# Substitutions in a minibinder against ribonuclease P protein

The target was the ribonuclease P protein component from Micromonosporaceae.

Target sequence: MLAAGQRLRRREDFAATIRNGRRAGRGALVVHYMQSVEARTEPAPRAGFVVSKAVGNAVVRNVVKRRLRHLVRPRLADLPAGSVLVVRALPDAASQRYDILESDLDQALAAVQRPRNRGGRR

Starting binder: QREREEEEDEFYDMDEEFFVGILIDWAKKYRAGKISYRELRERFSIMFEIFFGEPNPPDVDRIMNEVLKFLAQGLSEEEIIERALELLAEQ

In silico complex, binder last:
């Protein structure tokens, strides 16, 4: 059930992910990732897709969005509760092969999930 | 309990309307004194780069000033979105 406060939190969550989340670009994709650690209840993973007008006309953009949703859906299910993912298509995504986009996405997702502790004691 | 449309519960198209909604949220924070003007401008710039990049990004300062004016005039969020989208289409 989407109350006004929940719609505002949705915008806040995606904005925070873009500003403060982990970022990785691979090929024609840029991925932003953040995991909420709020205590009570963590929502199921969610993904936002950014496909700007630089990618193409409405028909082209819809094709790119559909391909990205298909690629992301199985991978989103594997992310922890509270995960917020933003997948941004760069202009080259419109002409890119599906298997290359898949590889780009997998590499970007791996990069944003990798621990970044340079002083790692373990 | 019957499953709902998974597409609307977990996937979201971050279109220009969603983008402007975020800008309005930040402009309200600035007006409330919660963030500085410099922070507001940095946030707008990042979002513009993400949504409008090359080749013809909109003028960040122009759009930011107009959103702030619309808020000061008491326009509703819906009205501000409509006007901001018109301004962005002029670019």
């Amino acid at each position: 059930m989407l109350a006004a406060g929940q719609r505002l939190r949705r915008r806040e969550d995606f904005a925070a992910t873009i500003r403060n989340g982990r970022r990785a670009g691979r090929g024609a994709l840029v991925v932003h990732y953040m995991q909420s650690v709020e205590a009570r209840t963590e929502p199921a993973p969610r993904a936002g897709f950014v496909v700007s007008k630089a990618v193409g006309n409405a028909v082209v953009r819809n094709v790119v969005k559909r391909r990205l949703r298909h690629l992301v859906r199985p991978r989103l299910a594997d992310l922890p509760a509270g995960s917020v993912l933003v997948v941004r298509a760069l202009p080259d995504a419109a002409s890119q092969r599906y298997d290359i986009l898949e590889s780009d996405l997998d590499q970007a997702l791996a990069a944003v999930q990798r621990p970044r502790n340079r002083g790692g004691r373990r | 309990q019957r499953e709902r449309e998974e597409e609307e519960d977990e996937f979201y198209d971050m279109d220009e309307e969603f983008f402007v909604g975020i800008l309005i949220d930040w402009a309200k924070k600035y007006r409330a004194g919660k963030i500085s003007y410099r922070e507001l401008r940095e946030r707008f710039s990042i979002m513009f780069e993400i949504f409008f990049g090359e080749p013809n990004p909109p003028d960040v300062d122009r759009i930011m000033n107009e959103v702030l004016k619309f808020l000061a005039q008491g326009l509703s969020e819906e009205e501000i979105i409509e006007r901001a989208l018109e301004l962005l289409a002029e670019q």

All structures and binding outcomes here are computational predictions, not measurements.

## Round 1

E10G+F11W ranked better than the starting design and became the parent. On the binder's first strand, Trp11 lay against target Ala47, Arg69, Val72, Arg73 and Leu76 as phenylalanine had, but no longer met Phe49. Gly10 kept the backbone hydrogen bond to target Ala47. The pose shifted, bringing binder Phe51 onto target Lys53. The larger ring may have suited this partly hydrophobic patch, although neither substitution was tested alone.

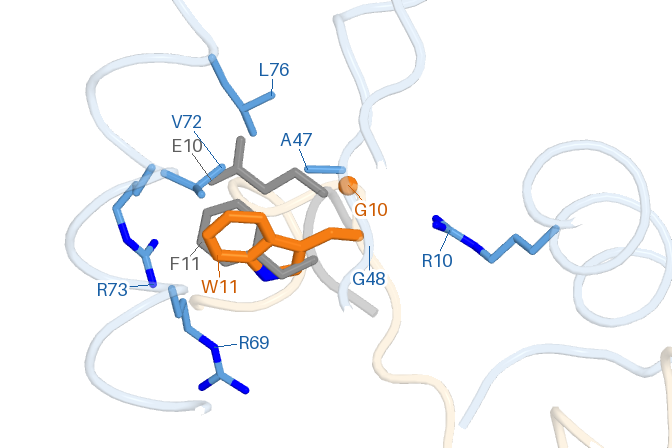
E10G+F11W beside target Ala47, Arg69, Val72, Arg73 and Leu76, with old side chains gray, new ones orange and target residues blue. Throughout, dashed lines are the polar contacts of just the one model drawn; the description keeps to bonds found in a majority of the models.

## Round 2

R4A+R43A+F52S was predicted to destabilize the complex severely and was discarded. Phe52, in binder helix 3, had rested on target Lys53 and made backbone hydrogen bonds to Lys53 and Ala54; serine only grazed that region. Ala43 largely withdrew from target Arg19, while binder Arg4 had contributed little contact. Losing the aromatic anchor plausibly outweighed any relief of repulsion between Arg43 and Arg19.

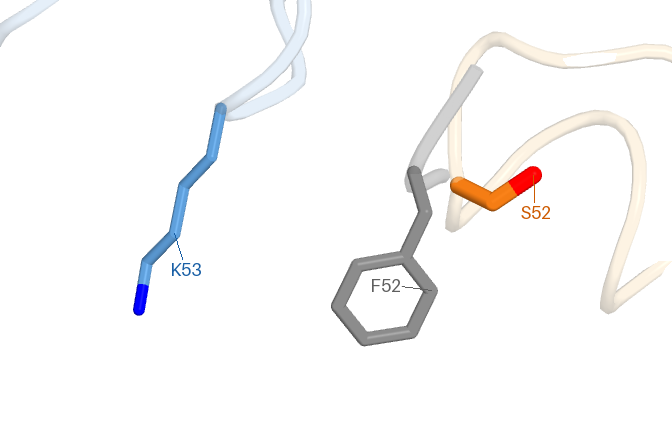
F52S beside target Lys53.

## Round 3

Y12D+D25T gave a large predicted loss, leaving the parent in place. Binder Tyr12 had lain against target Leu2 and Arg10, with its backbone paired to Ala47 and Phe49. In a shifted pose, aspartate reached target Arg7 and formed a salt bridge with Arg69, but lost the Ala47 pairing. Thr25, in binder helix 2, gave up the salt bridge to target Arg11. The new charge pair apparently could not compensate.

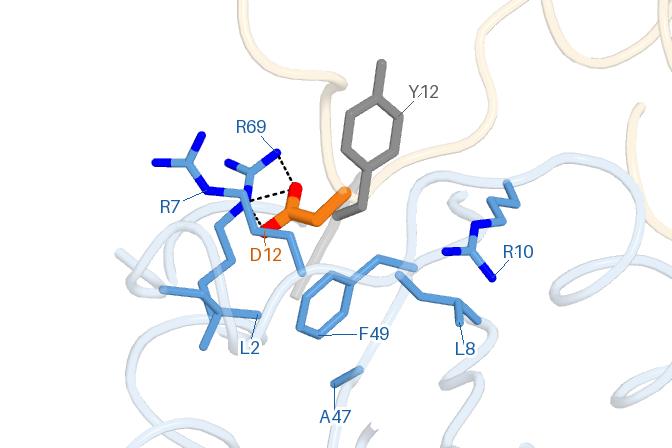
Y12D among target Leu2, Arg7, Arg10, Ala47, Phe49 and Arg69.

## Round 4

D9L+W26Y+E39D was predicted to be neutral and was not retained. Binder positions 9 and 39 lost their salt bridges to target Arg73 and Arg19, respectively. Tyr26 stayed on target Ala15 but, unlike tryptophan, missed Arg19. These contacts seemed dispensable, perhaps because exposed ion pairs add little in water.

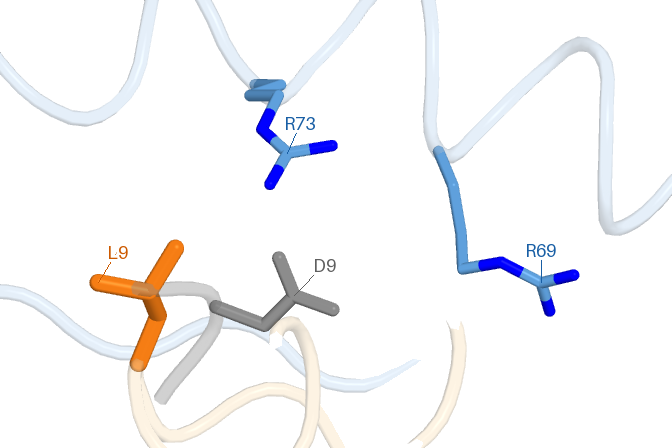
D9L near target Arg69 and Arg73.

## Round 5

D13E+G21I ranked far worse than the parent and was dropped. On the binder strand, the longer Glu13 paired with target Lys65 instead of Arg69. Ile21 pressed against target Arg11, which glycine had scarcely reached. The pose moved and the salt bridge from binder Asp25 to Arg11 broke, suggesting that added bulk crowded helix 2.

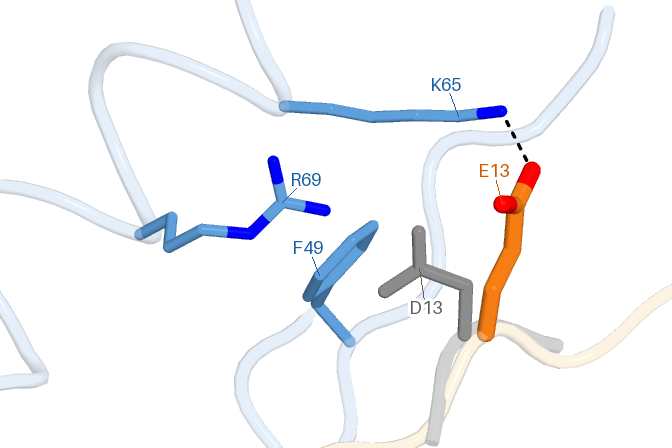
D13E near target Phe49, Lys65 and Arg69.

## Round 6

A large predicted loss followed F18K+G21R, so the parent stood. Binder Phe18 had nestled against target Arg10, Arg11 and Phe14, whereas lysine found no stable partner. Arg21 lay against target Arg11. The binder shifted, pulling its Trp11 off target Val72, Arg73 and Leu76. Positive charges were probably ill suited to this arginine-rich helix.

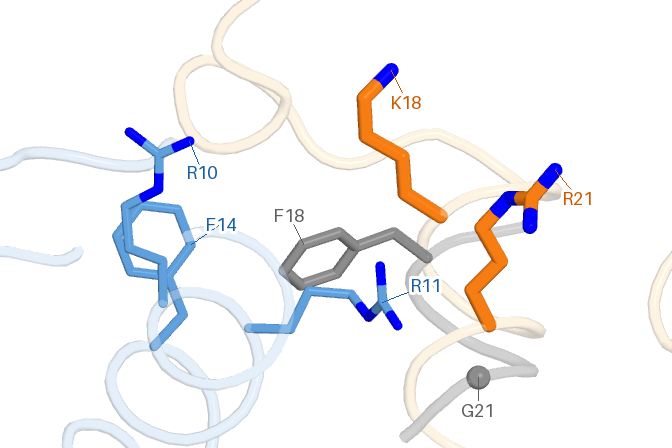
F18K+G21R facing target Arg10, Arg11 and Phe14.

## Round 7

I22M+F51L was predicted to be deleterious and was set aside. Binder Met22 extended isoleucine's contact with target Arg11 to include Ala15. Leu51 kept the backbone hydrogen bond to target Lys53 but no longer packed against it, and binder Phe52 lost its bond to Ala54. The smaller side chain may have loosened the end of helix 3.

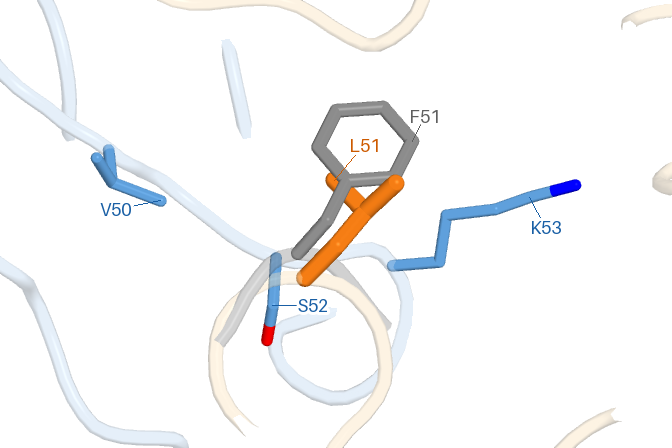
F51L beside target Val50, Ser52 and Lys53.

## Round 8

D13Q+F18V ranked level with the parent and was not carried forward. Binder Gln13 traded the salt bridge with target Arg69 for a hydrogen bond to Lys65. Val18 kept target Arg11 but lost Arg10 and Phe14. Neither that salt bridge nor the ring appeared essential, which cast more suspicion on Ile21 in round 5 and on the added charges in round 6.

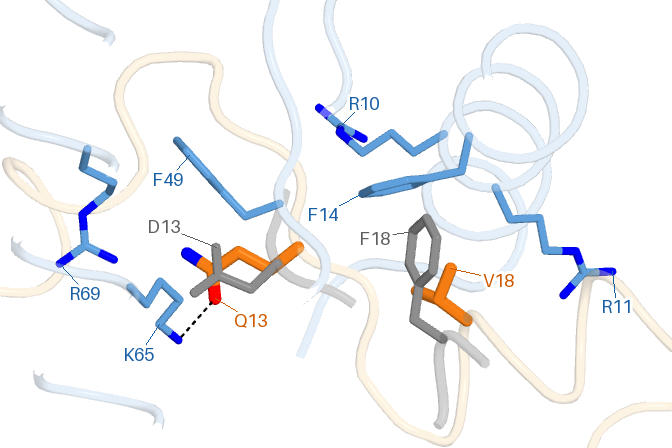
D13Q+F18V with target Arg10, Arg11, Phe14, Phe49, Lys65 and Arg69.

## Round 9

I22V+I50Y was rejected, being predicted to destabilize the complex strongly. Ile50, in binder helix 3, had fitted among target Ile18, Val50 and Arg88; tyrosine exchanged Val50 for His32. Binder Val22 kept target Arg11 and added Phe14. A bulky ring with a hydroxyl may have fitted poorly, though the contacts alone did not explain so large a loss.

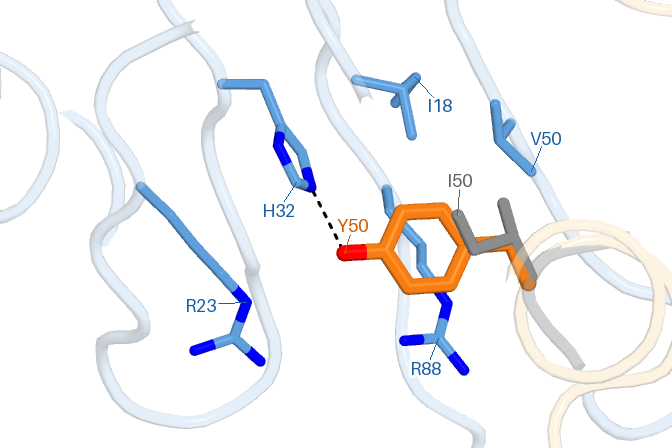
I50Y among target Ile18, Arg23, His32, Val50 and Arg88.

## Round 10

Y12F+F18L+R43D ranked far worse and was abandoned. The pose shifted, and binder Phe12 kept target Arg10 and gained Phe14, but lost Leu2 and the backbone bond to Ala47. Leu18 let go of target Arg10, while Asp43 turned a repulsion with target Arg19 into a salt bridge. Since position 18 had tolerated valine, weakened strand pairing was a plausible cause, as in round 3.

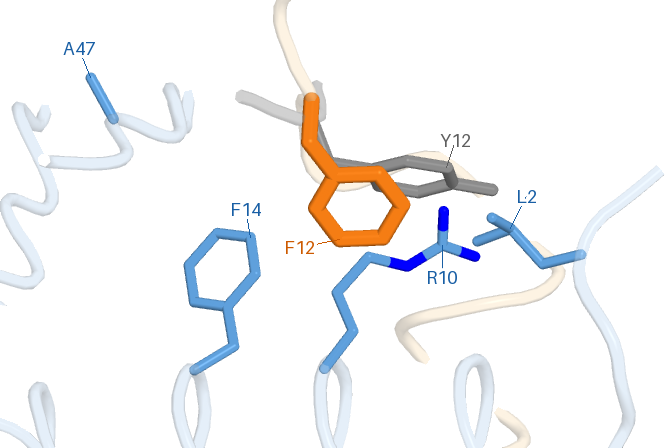
Y12F near target Leu2, Arg10, Phe14 and Ala47.

## Round 11

F52A+G53K produced a predicted loss and was not kept. Binder Ala52 relinquished phenylalanine's contacts with target Lys53 and Ala54. The lysine replacing binder Gly53, which had brushed target Ser52 and Ala54, made no lasting contact. The pose moved and binder Phe51 also lost its backbone bond, consistent with Phe52 securing this end of the interface.

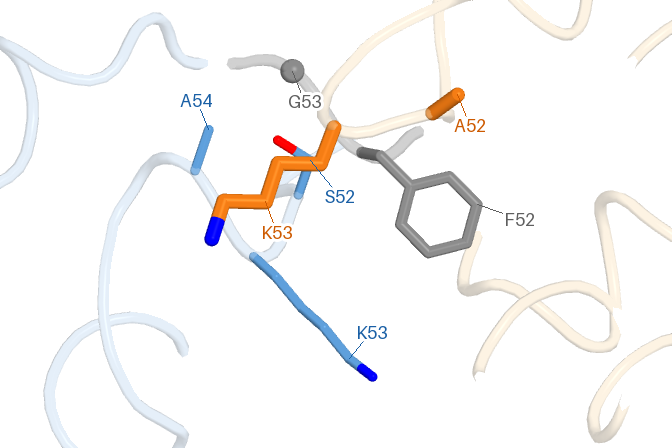
F52A+G53K beside target Ser52, Lys53 and Ala54.

## Round 12

G10I+E39D+F52L ranked worse, and the parent remained. Binder Ile10 preserved the backbone bond to target Ala47, and Asp39 the salt bridge to Arg19. In the shifted pose, however, Leu52 only skimmed target Ser52 and Ala54, and binder Phe51 left Lys53. Hydrophobicity alone seemed insufficient at position 52, although Ile10 may also have contributed.

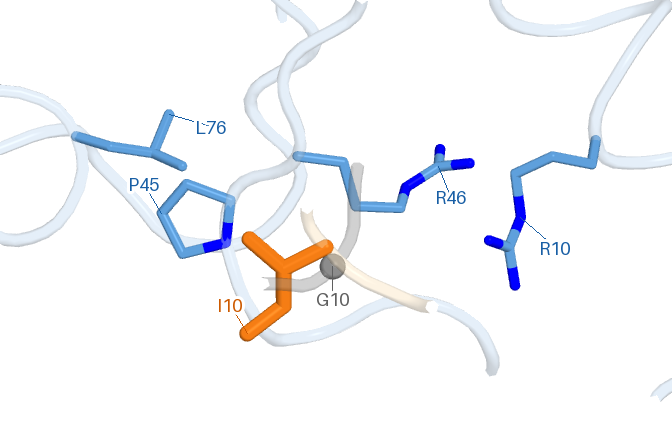
G10I near target Arg10, Pro45, Arg46 and Leu76.

## Round 13

E8W+F18K+I50F was predicted to be strongly deleterious and was discarded. It could not be placed reliably on the target, so its contacts were unknown. Binder Glu8 had lacked a stable partner, but Lys18 and a ring at position 50 each echoed an earlier large loss.

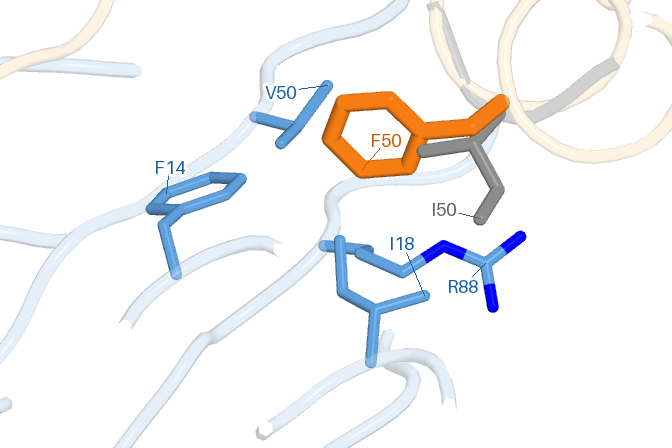
I50F, superimposed on the parent's pose, with target Phe14, Ile18, Val50 and Arg88.

## Round 14

W11M+E16D+Q91L gave a predicted gain and became the new parent. Binder Met11 left target Ala47 and Leu76, kept Arg69, Val72 and Arg73, and reached Phe49. Nearby, binder Tyr12 gained packing on target Arg46, and Met14 on Gly48 and Phe49. Asp16 maintained the salt bridge to target Lys53, and the binder's last residue still made no steady contact. Flexible methionine may have let the strand settle closer, but its effect was not isolated.

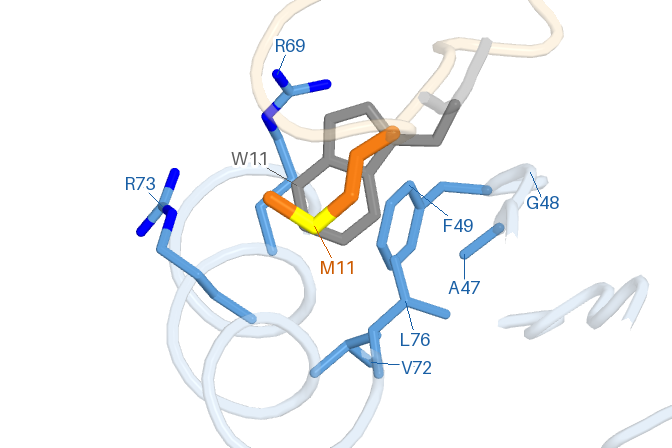
W11M among target Ala47, Phe49, Arg69, Val72, Arg73 and Leu76.

## Round 15

M14L+R43N+E54G was predicted to destabilize the complex and was not adopted. Just after the binder strand, Leu14 matched methionine's contacts with target Phe14, Gly48, Phe49, Val50 and Val86. Asn43 hardly reached target Arg19, and Gly54, replacing a glutamate with no stable partner, only brushed Ala54. Binder Trp26 came off target Arg19 and Phe51 stopped packing on Lys53, possibly loosening the helices' grip.

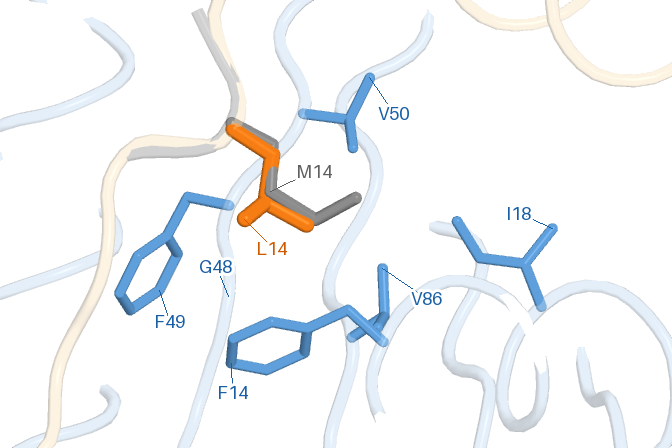
M14L among target Phe14, Ile18, Gly48, Phe49, Val50 and Val86.

## Round 16

M14Q+D25R+F51I ranked far worse than the parent, which was kept. No trustworthy pose emerged. Binder Gln14 would have put an amide in a hydrophobic pocket, Arg25 would have opposed target Arg11 where aspartate had paired with it, and Ile51 removed the ring from target Lys53. Any of these could have contributed.

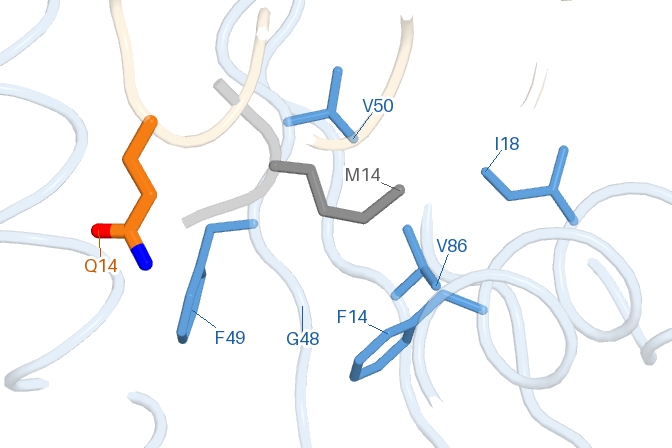
M14Q, superimposed on the parent's pose, with target Phe14, Ile18, Phe49, Val50 and Val86.

## Round 17

M14L+R43N was predicted to be deleterious and was dropped, so the loss in round 15 had not required E54G. Binder Leu14 again kept methionine's partners, and Asn43 rested on target Arg19 without the like-charge repulsion. The contacts did not explain the result; branched leucine may have filled the pocket less well, or asparagine may have weakened helix 3.

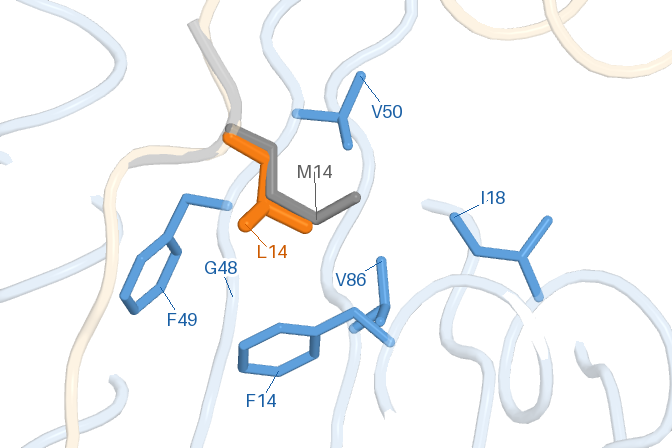
M14L, without E54G, beside target Phe14, Gly48, Phe49, Val50 and Val86.

## Final design and target preferences

The best design came from round 14. It ranked better than the start and had a confidently predicted interface, carrying E10G+F11M+E16D+Q91L.

Final binder: QREREEEEDGMYDMDDEFFVGILIDWAKKYRAGKISYRELRERFSIMFEIFFGEPNPPDVDRIMNEVLKFLAQGLSEEEIIERALELLAEL

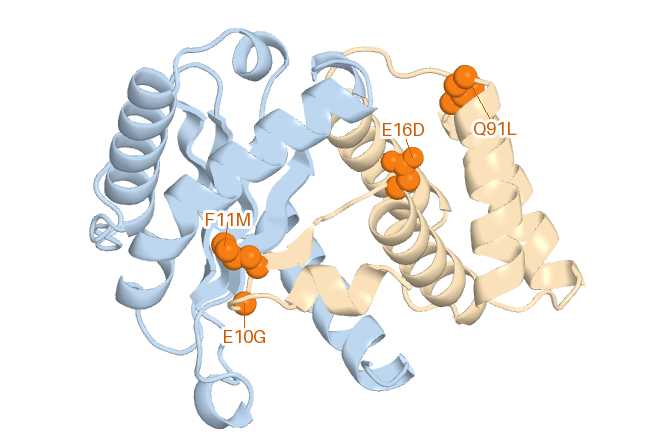
The final complex, with the target pale blue, the binder pale orange and side chains differing from the start as orange spheres.

Because substitutions were combined, preferences at single positions remained inferences. The predictions favored a binder strand paired with target Ala47 and Phe49. Along it, they favored glycine at 10, a hydrophobic side chain at 11 (methionine in the best design) against target Val72 and its flanking arginines, tyrosine at 12 over Arg10, and methionine at 14 in the pocket formed by Phe14, Val50 and Val86.

In binder helix 2, they favored an uncharged, nonpolar residue at 18, glycine at 21, and acids at 16 and 25 facing target Lys53 and Arg11. In helix 3, they favored isoleucine at 50 near target Arg88, and phenylalanines at 51 and 52 against Lys53.

The predictions disfavored new positive charges near target Arg10 and Arg11, bulk at binder position 21, rings at 50, and smaller side chains at 51 or 52. Salt bridges from binder positions 9, 13 and 39 appeared expendable, and no variant that relieved the repulsion between binder Arg43 and target Arg19 gave a predicted gain.